# Side-chain substitutions in a two-helix minibinder

The target was a cytidyltransferase-like domain-containing protein.

Target sequence: MEKTWKKACEKKVCPPDQIESFVAGIRQAGKTIATLNGSFDLLHAGHLQILFEASQVGDCLIVALNTDRSIQAYKNPLRPIISLEYRIEMMAALEFVYAVTWFDETDPRSILSKIKPDVHVNGSEYGLNCIEADIVKAHGGRIHIVDLVPGLSTSQIVQKVAAIH

Starting binder sequence: QTNYERAKRLAEFQMRALKAIVQRVLDDIEASGGDPEETERRRQALLEIFGEIDDSFARILEFLRAQQ

The predicted pose of the binder on its target:
């Protein structure tokens, strides 16, 4: 049981230095690529909604995760609460996620220039003018916006705990 | 094991990790010896957060079940 699970997760896990070769195989099979990037630290139902909808706008959804170092360098030294290895396992366990990769940079533009997705997905809070829009469009892709009912809020939980402590 | 069962176990792990963090903050507040009225207010706020964690986990399970 555990060996079968681990092997299934490994097939879906693609390190960033192998992602160009990986996506070339997808394109040779005539399939389109959707991407969604984020920390996905402290998963909630809103994340699951955007991930599922992202899986519907292309044949293969690739999730690009911020590494622990990326999160700490850009945002907050107290995050992530959930390590990259666990976040990779969580994304890989979702049936509608085709593959998982990661990036060390503070933004996803480098990994997106390697993937060159047909559709890059964002939540409505970022809009069509997100930081990655130009690089996605430069490679012929488009931005797709998902209207979320936000999961209450992993951000709210963390903020509340910090305010009390 | 199915993808659902694996995702469920990983979500349970996250829930327990969050609860452990909240419990540690609660223990710190109770050990501090501060004003009793303020300590009780902070305790009640933390207990509400335990409920929010449970609610978040329940919504995750609801989503995962619907996708089977």
């Amino acid at each position: 049981m555990e060996k079968t699970w681990k092997k299934a997760c490994e097939k879906k896990v693609c390190p960033p230095d192998q992602i160009e070769s990986f996506v070339a195989g997808i394109r040779q099979a005539g399939k389109t690529i959707a991407t969604l990037n984020g920390s996905f630290d402290l998963l909630h139902a809103g994340h699951l909604q955007i991930l599922f909808e992202a899986s519907q706008v292309g044949d293969c959804l690739i999730v690009a995760l911020n590494t622990d170092r990326s999160i700490q360098a850009y945002k907050n030294p107290l995050r992530p609460i959930i390590s990259l290895e666990y976040r990779i396992e969580m994304m890989a366990a979702l049936e509608f996620v085709y593959a998982v990769t990661w990036f060390d940079e503070t933004d996803p533009r480098s990994i997106l220039s390697k993937i060159k997705p047909d559709v890059h997905v964002n939540g409505s809070e970022y809009g069509l003018n997100c930081i990655e829009a130009d690089i996605v469009k430069a490679h012929g892709g488009r931005i797709h916006i998902v209207d979320l009912v936000p999961g209450l809020s992993t951000s709210q939980i963390v903020q509340k705990v910090a305010a009390i402590h | 094991q199915t993808n659902y069962e694996r995702a469920k176990r990983l979500a349970e792990f996250q829930m327990r990790a969050l609860k452990a963090i909240v419990q540690r903050v609660l223990d710190d507040i109770e050990a501090s010896g501060g004003d009793p009225e303020e300590t009780e207010r902070r305790r009640q706020a933390l207990l509400e957060i335990f409920g929010e964690i449970d609610d978040s986990f329940a919504r995750i399970l609801e989503f995962l079940r619907a996708q089977q």

All structures and outcomes were computed rather than measured, with each effect judged by comparing predicted interfaces.

## The start of helix 1 and the face of helix 2

In trial 1, N3R and S56T, placed in the starting binder, shifted predicted binding unfavorably. The binder's Asn3, in helix 1, had rested against the target's Ala93 and Glu95, while Ser56, in helix 2, had grazed the target's His44. The variant could not be positioned reliably, so the cause stayed unclear. The starting binder remained the parent sequence, meaning the best design so far and the basis for the next trial.

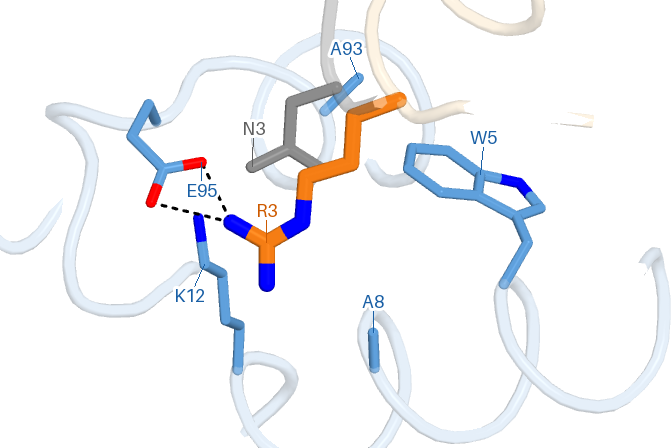
N3R is shown with the old side chain in gray, the new one in orange, and target residues including Trp5, Ala93 and Glu95 in blue. These views use one predicted model apiece and draw its polar contacts as dashes; a bond that most other predictions lack is treated as absent in the text.

With I53V and R59T in trial 2, the binder was predicted to hold the target far less firmly. In helix 2, Ile53 had met the target's Ile157, and Arg59 had just reached the target's Ala45. Valine is one carbon smaller than isoleucine and may have loosened a hydrophobic contact, but the new pose was uncertain and either substitution could have been responsible.

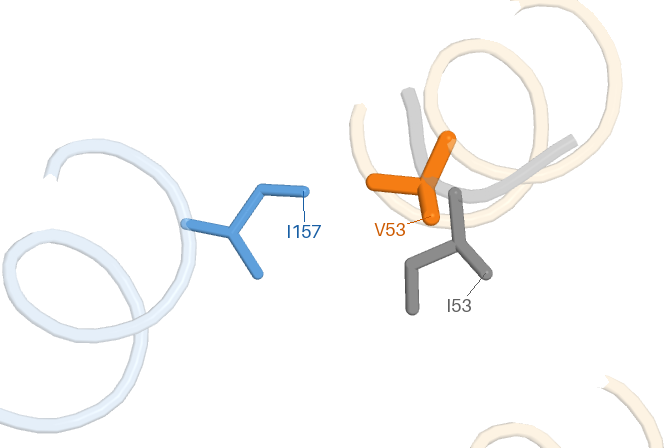
I53V is laid onto the parent's pose beside the target's Ile157.

Trial 3 combined R6I and F63M, and the computed consequence was greatly weakened binding. The binder's Arg6 had lain against the target's Trp5 and Ala93 and formed a salt bridge with its Glu89. The binder's Phe63 had covered the target's Leu48, Gln49, Phe52 and Phe96. No dependable pose emerged, although losing either the charge or the broad aromatic ring could have been costly.

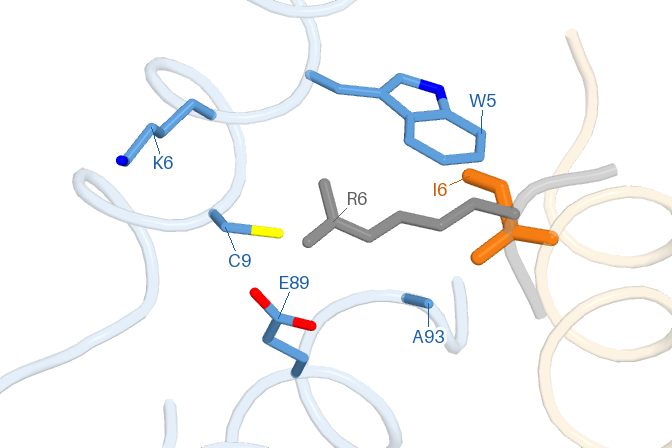
R6I is overlaid on the parent's pose near the target's Trp5, Glu89 and Ala93.

For trial 4, the model suggested that R6K and L64K left affinity much lower than before. Lysine kept the charge of the binder's Arg6 but lacked its flat guanidinium group, which suits a neighbor such as the target's Trp5. L64K put a charge where leucine had brushed the target's hydrophobic Leu94. Without a trustworthy pose, both explanations remained guesses.

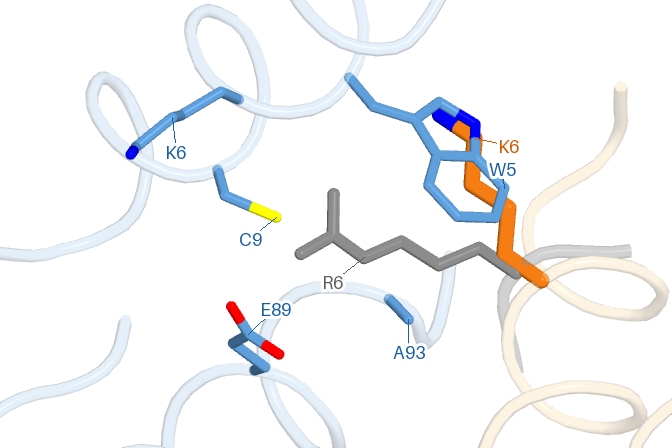
R6K is laid onto the parent's pose among the target's Trp5, Glu89 and Ala93.

In trial 5, the binder bearing N3Y and R42K was predicted to engage the target more tightly than the parent sequence did. Tyr3 kept the contacts with the target's Ala93 and Glu95 and also reached its Trp5, plausibly because of the larger, aromatic side chain. In helix 2, Lys42 still leaned on the target's Ile164 but lost arginine's hydrogen bond to that residue's backbone. The binder's Arg59 also gained contact with the target's Leu152. Both substitutions were carried forward, although this trial could not divide the credit.

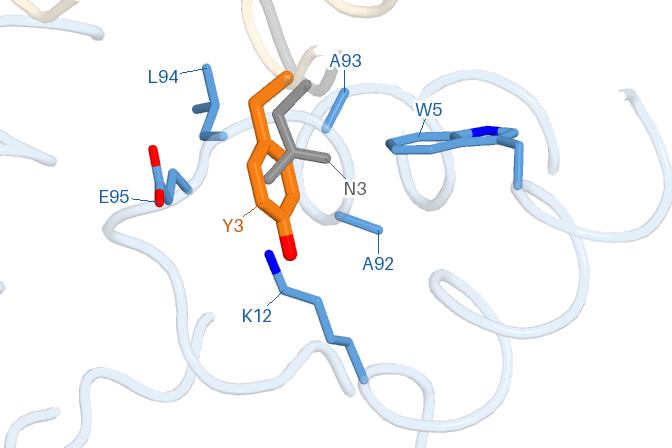
N3Y is shown with the target's Trp5, Ala93, Leu94 and Glu95.

## Around the target's Leu43, Leu48 and Leu152

Trial 6 introduced I60K and L64Y, which the model rated a probable large impairment. The binder's Ile60 had sat against the target's His44 and Leu48, and Leu64 had lightly touched the target's Leu48 and Leu94. Burying a lysine or accommodating a bulky tyrosine may have been unfavorable on this largely nonpolar surface, but the variant's placement was too uncertain to tell.

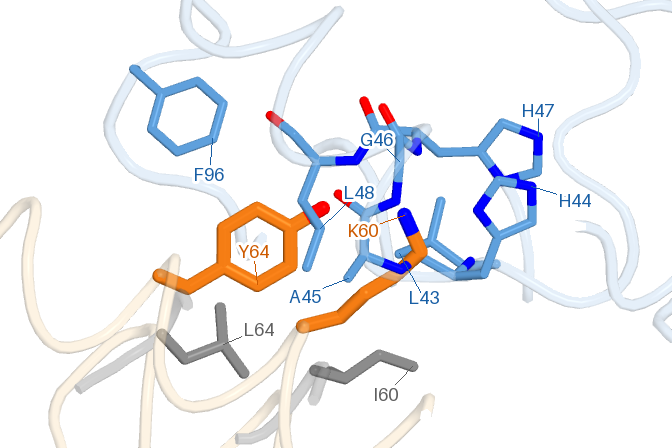
I60K and L64Y are overlaid on the parent's pose near the target's His44, Leu48 and Phe96.

In trial 7, A11L alone shifted predicted binding sharply for the worse. Ala11, in helix 1, had only skimmed the target's Met90, whereas leucine pressed against both Met90 and the target's Leu43. Added hydrophobic contact therefore did not guarantee improvement. One inference was that this position needed a small side chain for the helix to sit comfortably.

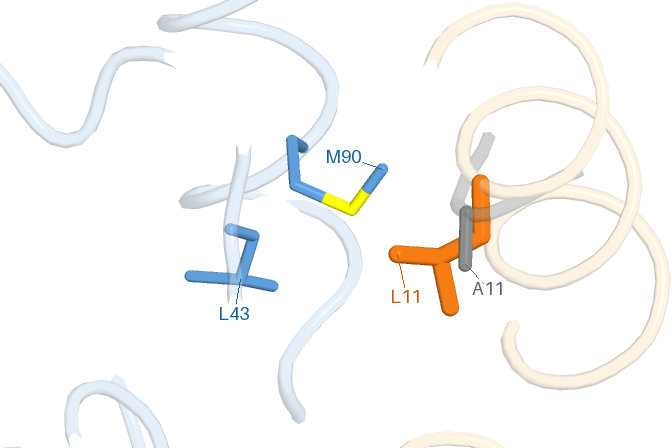
A11L is shown beside the target's Leu43 and Met90.

With R59E in trial 8, the binder held the target more firmly in the prediction. Arg59 had rested on the target's Leu152, while Glu59 only grazed that residue and the target's Ala45 and Gly151. Elsewhere, the binder's Thr2 gained contact with the target's Trp5. The local contacts did not explain the gain, though the reversed charge may have suited the surroundings. R59E joined the parent sequence.

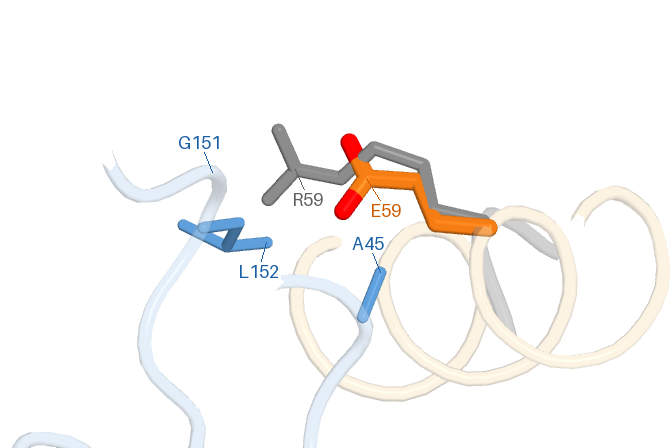
R59E is shown with the target's Ala45, Gly151 and Leu152.

## The target's Ile164, Tyr86 and Phe52 patches

The predicted consequence of K42I and Q67K, in trial 9, was much weaker binding. These positions lay at opposite ends of helix 2, where Lys42 had contacted the target's Ile164 and Gln67 its Phe52. A charge beside that ring, or a shorter, branched side chain at position 42, might have fitted poorly, but no reliable pose was available to check.

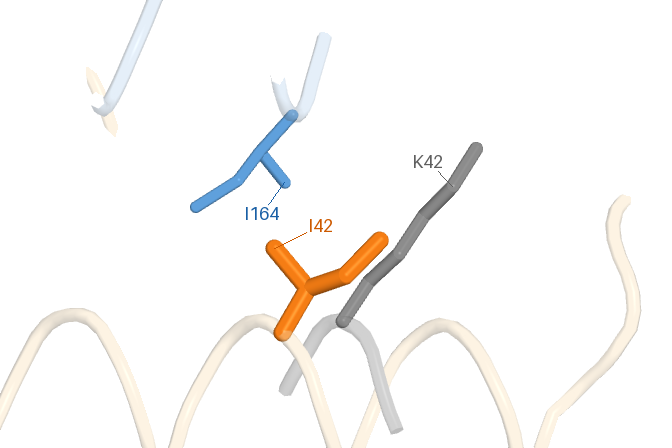
K42I is laid onto the parent's pose next to the target's Ile164.

For trial 10, the model suggested that L10V and L46I left affinity far lower than before. The binder's Leu10 had contacted the target's Tyr86, Glu89 and Met90, and its backbone had hydrogen-bonded to Tyr86. Valine lost both links to that tyrosine, while the binder's Ile46 still met the target's Ile164. Shorter reach at position 10 was a plausible cause, although both substitutions introduced beta-branched residues, which favor helices less than leucine does.

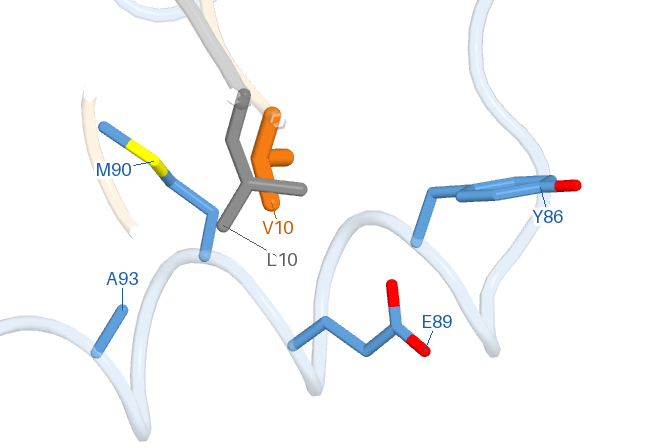
L10V is shown with the target's Tyr86, Glu89 and Met90.

In trial 11, the binder bearing I60M and Q67V was expected to engage the target more tightly than the parent sequence did. Met60 kept the target's His44 and Leu48 as partners and added its Leu43, while Val67 kept the target's Phe52 and added its Phe96. A long, flexible methionine and a nonpolar valine both seemed suited to these hydrophobic neighbors.

The binder's Leu64 also settled against the target's Leu48, and the binder's Gln68 formed hydrogen bonds to the target backbone at Ala93 and Glu95. Meanwhile, the binder's Thr2 and Phe63 lost the target's Trp5 and Phe96, respectively. Both substitutions were carried forward, their separate contributions unknown.

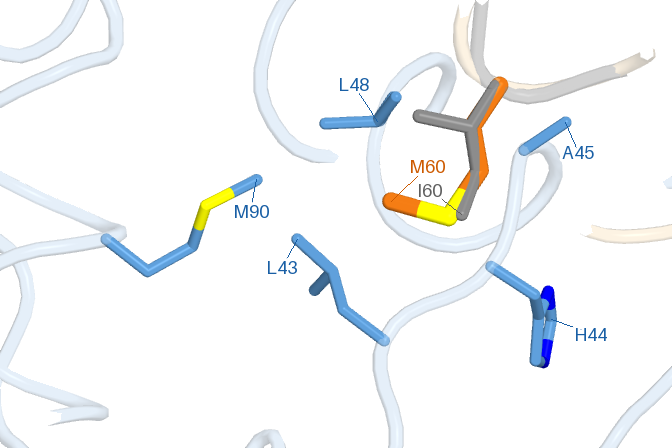
I60M is shown among the target's Leu43, His44 and Leu48.

## The binder's chain ends and the helix faces between them

Trial 12 made Y3I and Q68N, a probable severe impairment of modelled binding. Tyr3 had contacted the target's Trp5, Ala93, Leu94 and Glu95, but isoleucine kept only Ala93 and Glu95. At the binder's C-terminus, Asn68 lost glutamine's hydrogen bonds to the target backbone and scarcely reached Glu95. Each new side chain appeared too short to do its predecessor's job.

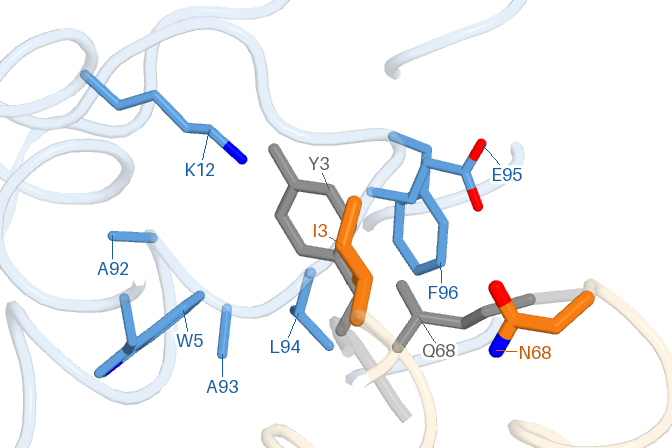
Y3I and Q68N are shown with the target's Trp5, Ala93, Leu94 and Glu95.

In trial 13, D28I and L64V, placed in the parent sequence, shifted computed binding very unfavorably. Asp28, in helix 1, had hydrogen-bonded to the target's His165, which an isoleucine side chain cannot do. Val64 kept only a faint contact with the target's Leu48. The binder's Tyr3 also lost the target's Leu94, and Gln68 its bond to the target's Ala93. New contacts by the binder's Ser56 and Gln68 apparently did not compensate.

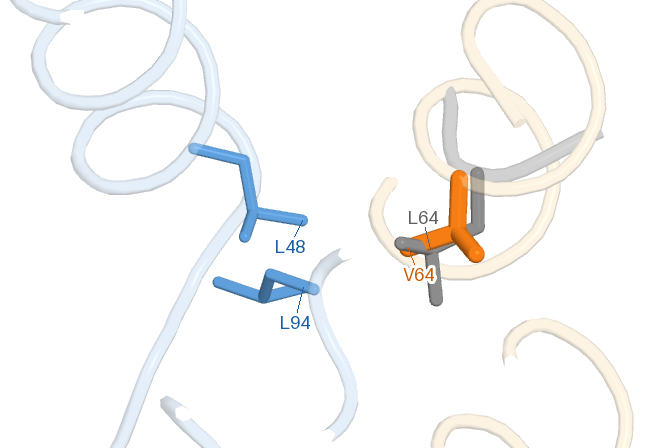
L64V is shown beside the target's Leu48 and Leu94.

With Q14I and V22M in trial 14, the modelled binder held the target much less firmly. Gln14, in helix 1, had fitted against the target's Leu42, Leu43 and Ile82 and hydrogen-bonded to the Leu43 backbone, whereas isoleucine kept only Ile82. Met22 made fuller contact with the target's Val161, but the binder's Leu18, Ile21 and Val25 lost the target's Ile157, Ile81 and Val161, respectively. Either the missing polar anchor or the added bulk may have shifted the helix.

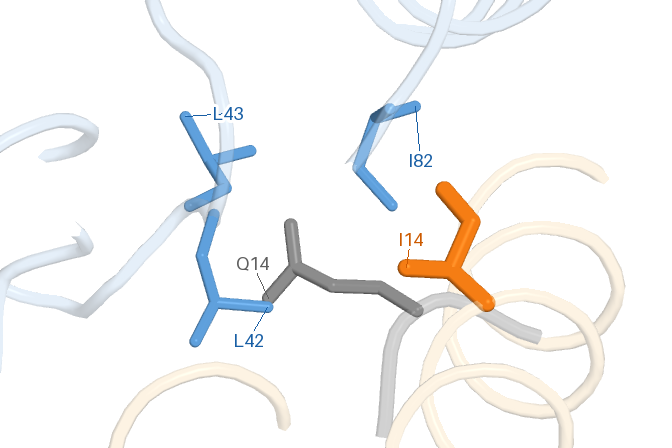
Q14I is shown with the target's Leu42, Leu43 and Ile82.

Trial 15 paired Y3N with V25Y, and the predicted consequence was greatly weakened binding. Asn3 only skimmed the target's Ala93 and Glu95, and the binder's Gln68 lost its hydrogen bonds to those residues. Farther along helix 1, Tyr25 kept valine's contact with the target's Val161 but not with its His165. Either site could have contributed.

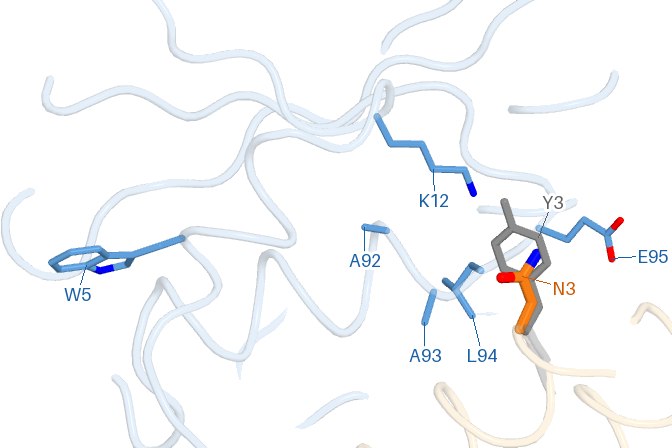
Y3N is shown near the target's Trp5, Ala93 and Glu95.

For trial 16, the model suggested that Y3L and D28E left affinity far lower than before. Glu28 preserved the hydrogen bond to the target's His165. Leu3, however, lost the target's Trp5 and Leu94, and the binder's Gln68 lost its bond to the target's Ala93. The contacts hinted that hydrophobicity alone could not replace the tyrosine, although a cost from D28E was not excluded.

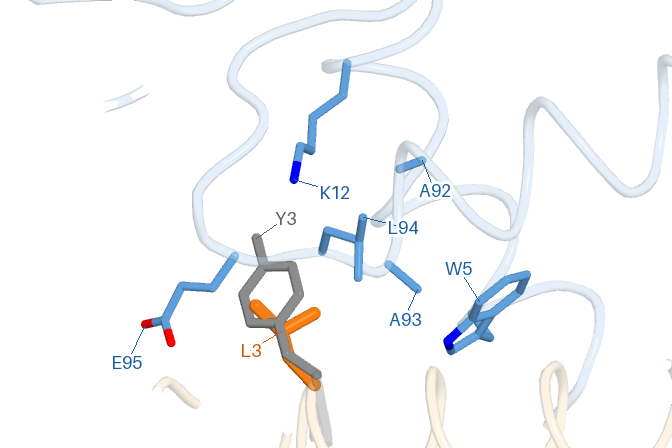
Y3L is shown with the target's Trp5, Ala93, Leu94 and Glu95.

In trial 17, the binder bearing only Y3N was predicted to engage the target far less tightly than the parent sequence did. Of tyrosine's target partners, Asn3 retained just Glu95, and the binder's Gln68 again lost its hydrogen bonds to the target backbone. This trial isolated the value of Tyr3, which probably both covered the patch around the target's Trp5 and helped position the binder's other end.

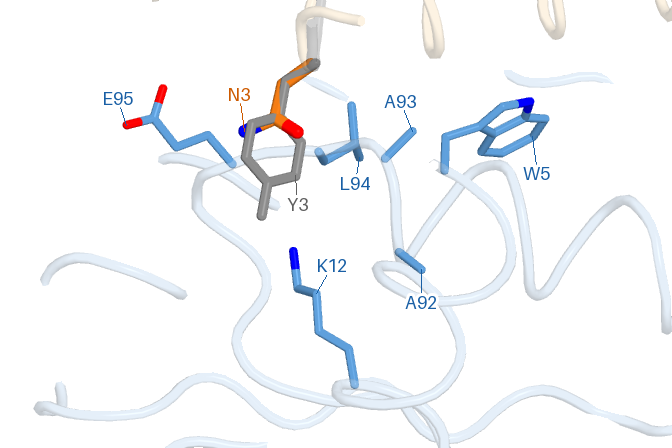
Y3N is shown beside the target's Trp5, Ala93, Leu94 and Glu95.

Trial 18 introduced E52L and F63L, a probable impairment according to the model. Leu52 traded a salt bridge with the target's Lys160 for nonpolar contact with that lysine and the target's Leu152 and Ile157. Leu63 kept the target's Leu48 and Gln49 and gained its Ala45, but lost its Phe52. Among other shifts, the binder's Leu18 lost the target's Ile157. The new packing seemingly did not repay the loss of the charge pair, the aromatic contact, or both.

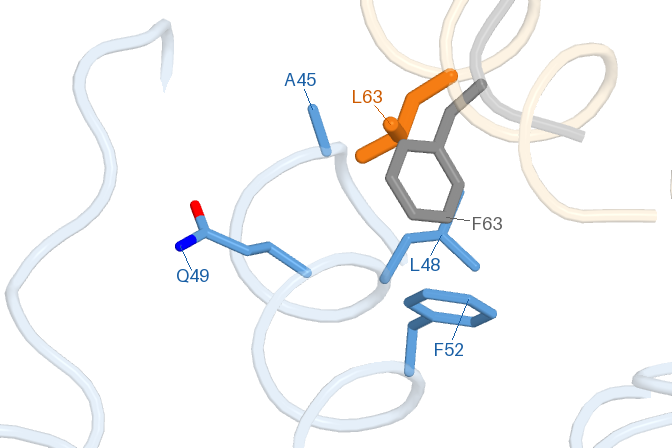
F63L is shown with the target's Ala45, Leu48, Gln49 and Phe52.

## The whole interface

The best design was the one from trial 11, carrying N3Y, R42K, R59E, I60M and Q67V. Its predicted binding was far better than that of the starting binder.

Final sequence: QTYYERAKRLAEFQMRALKAIVQRVLDDIEASGGDPEETERKRQALLEIFGEIDDSFAEMLEFLRAVQ

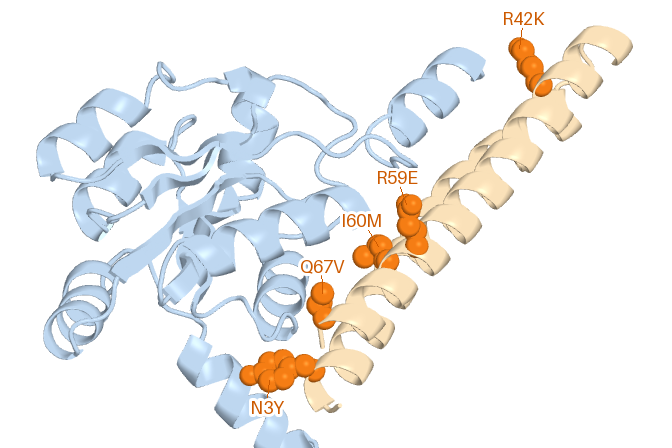
The final complex is shown with the target in pale blue, the binder in pale orange, and side chains that differ from the start as orange spheres.

On binder helix 1, the predictions favored an aromatic tyrosine at position 3, facing the target's Trp5 and Ala93 to Glu95, and a small alanine at position 11. Single substitutions supported both. Paired trials suggested keeping Arg6 beside the target's Trp5 and nearby glutamates, Leu10 on its Met90, Gln14 bonded to its Leu43 backbone, and Val25 and Asp28 near its His165.

On binder helix 2, the predictions favored glutamate over arginine at position 59, also tested alone. With less certainty, they favored a hydrophobic cluster of Met60, Phe63, Leu64 and Val67 over the target's Leu48, Phe52 and Phe96, followed by Gln68 reaching the target backbone. The best design also kept nonpolar Leu46, Ile49 and Ile53 along the target's Ile164, Val161 and Ile157, with Glu52 paired to the target's Lys160.

The predictions argued against a bulky residue at binder position 11 or a smaller, nonaromatic one at position 3. More tentatively, because those substitutions came in pairs, they disfavored putting lysine in the hydrophobic cluster, shortening well-fitted side chains, and trading hydrogen bonds or salt bridges for extra nonpolar surface.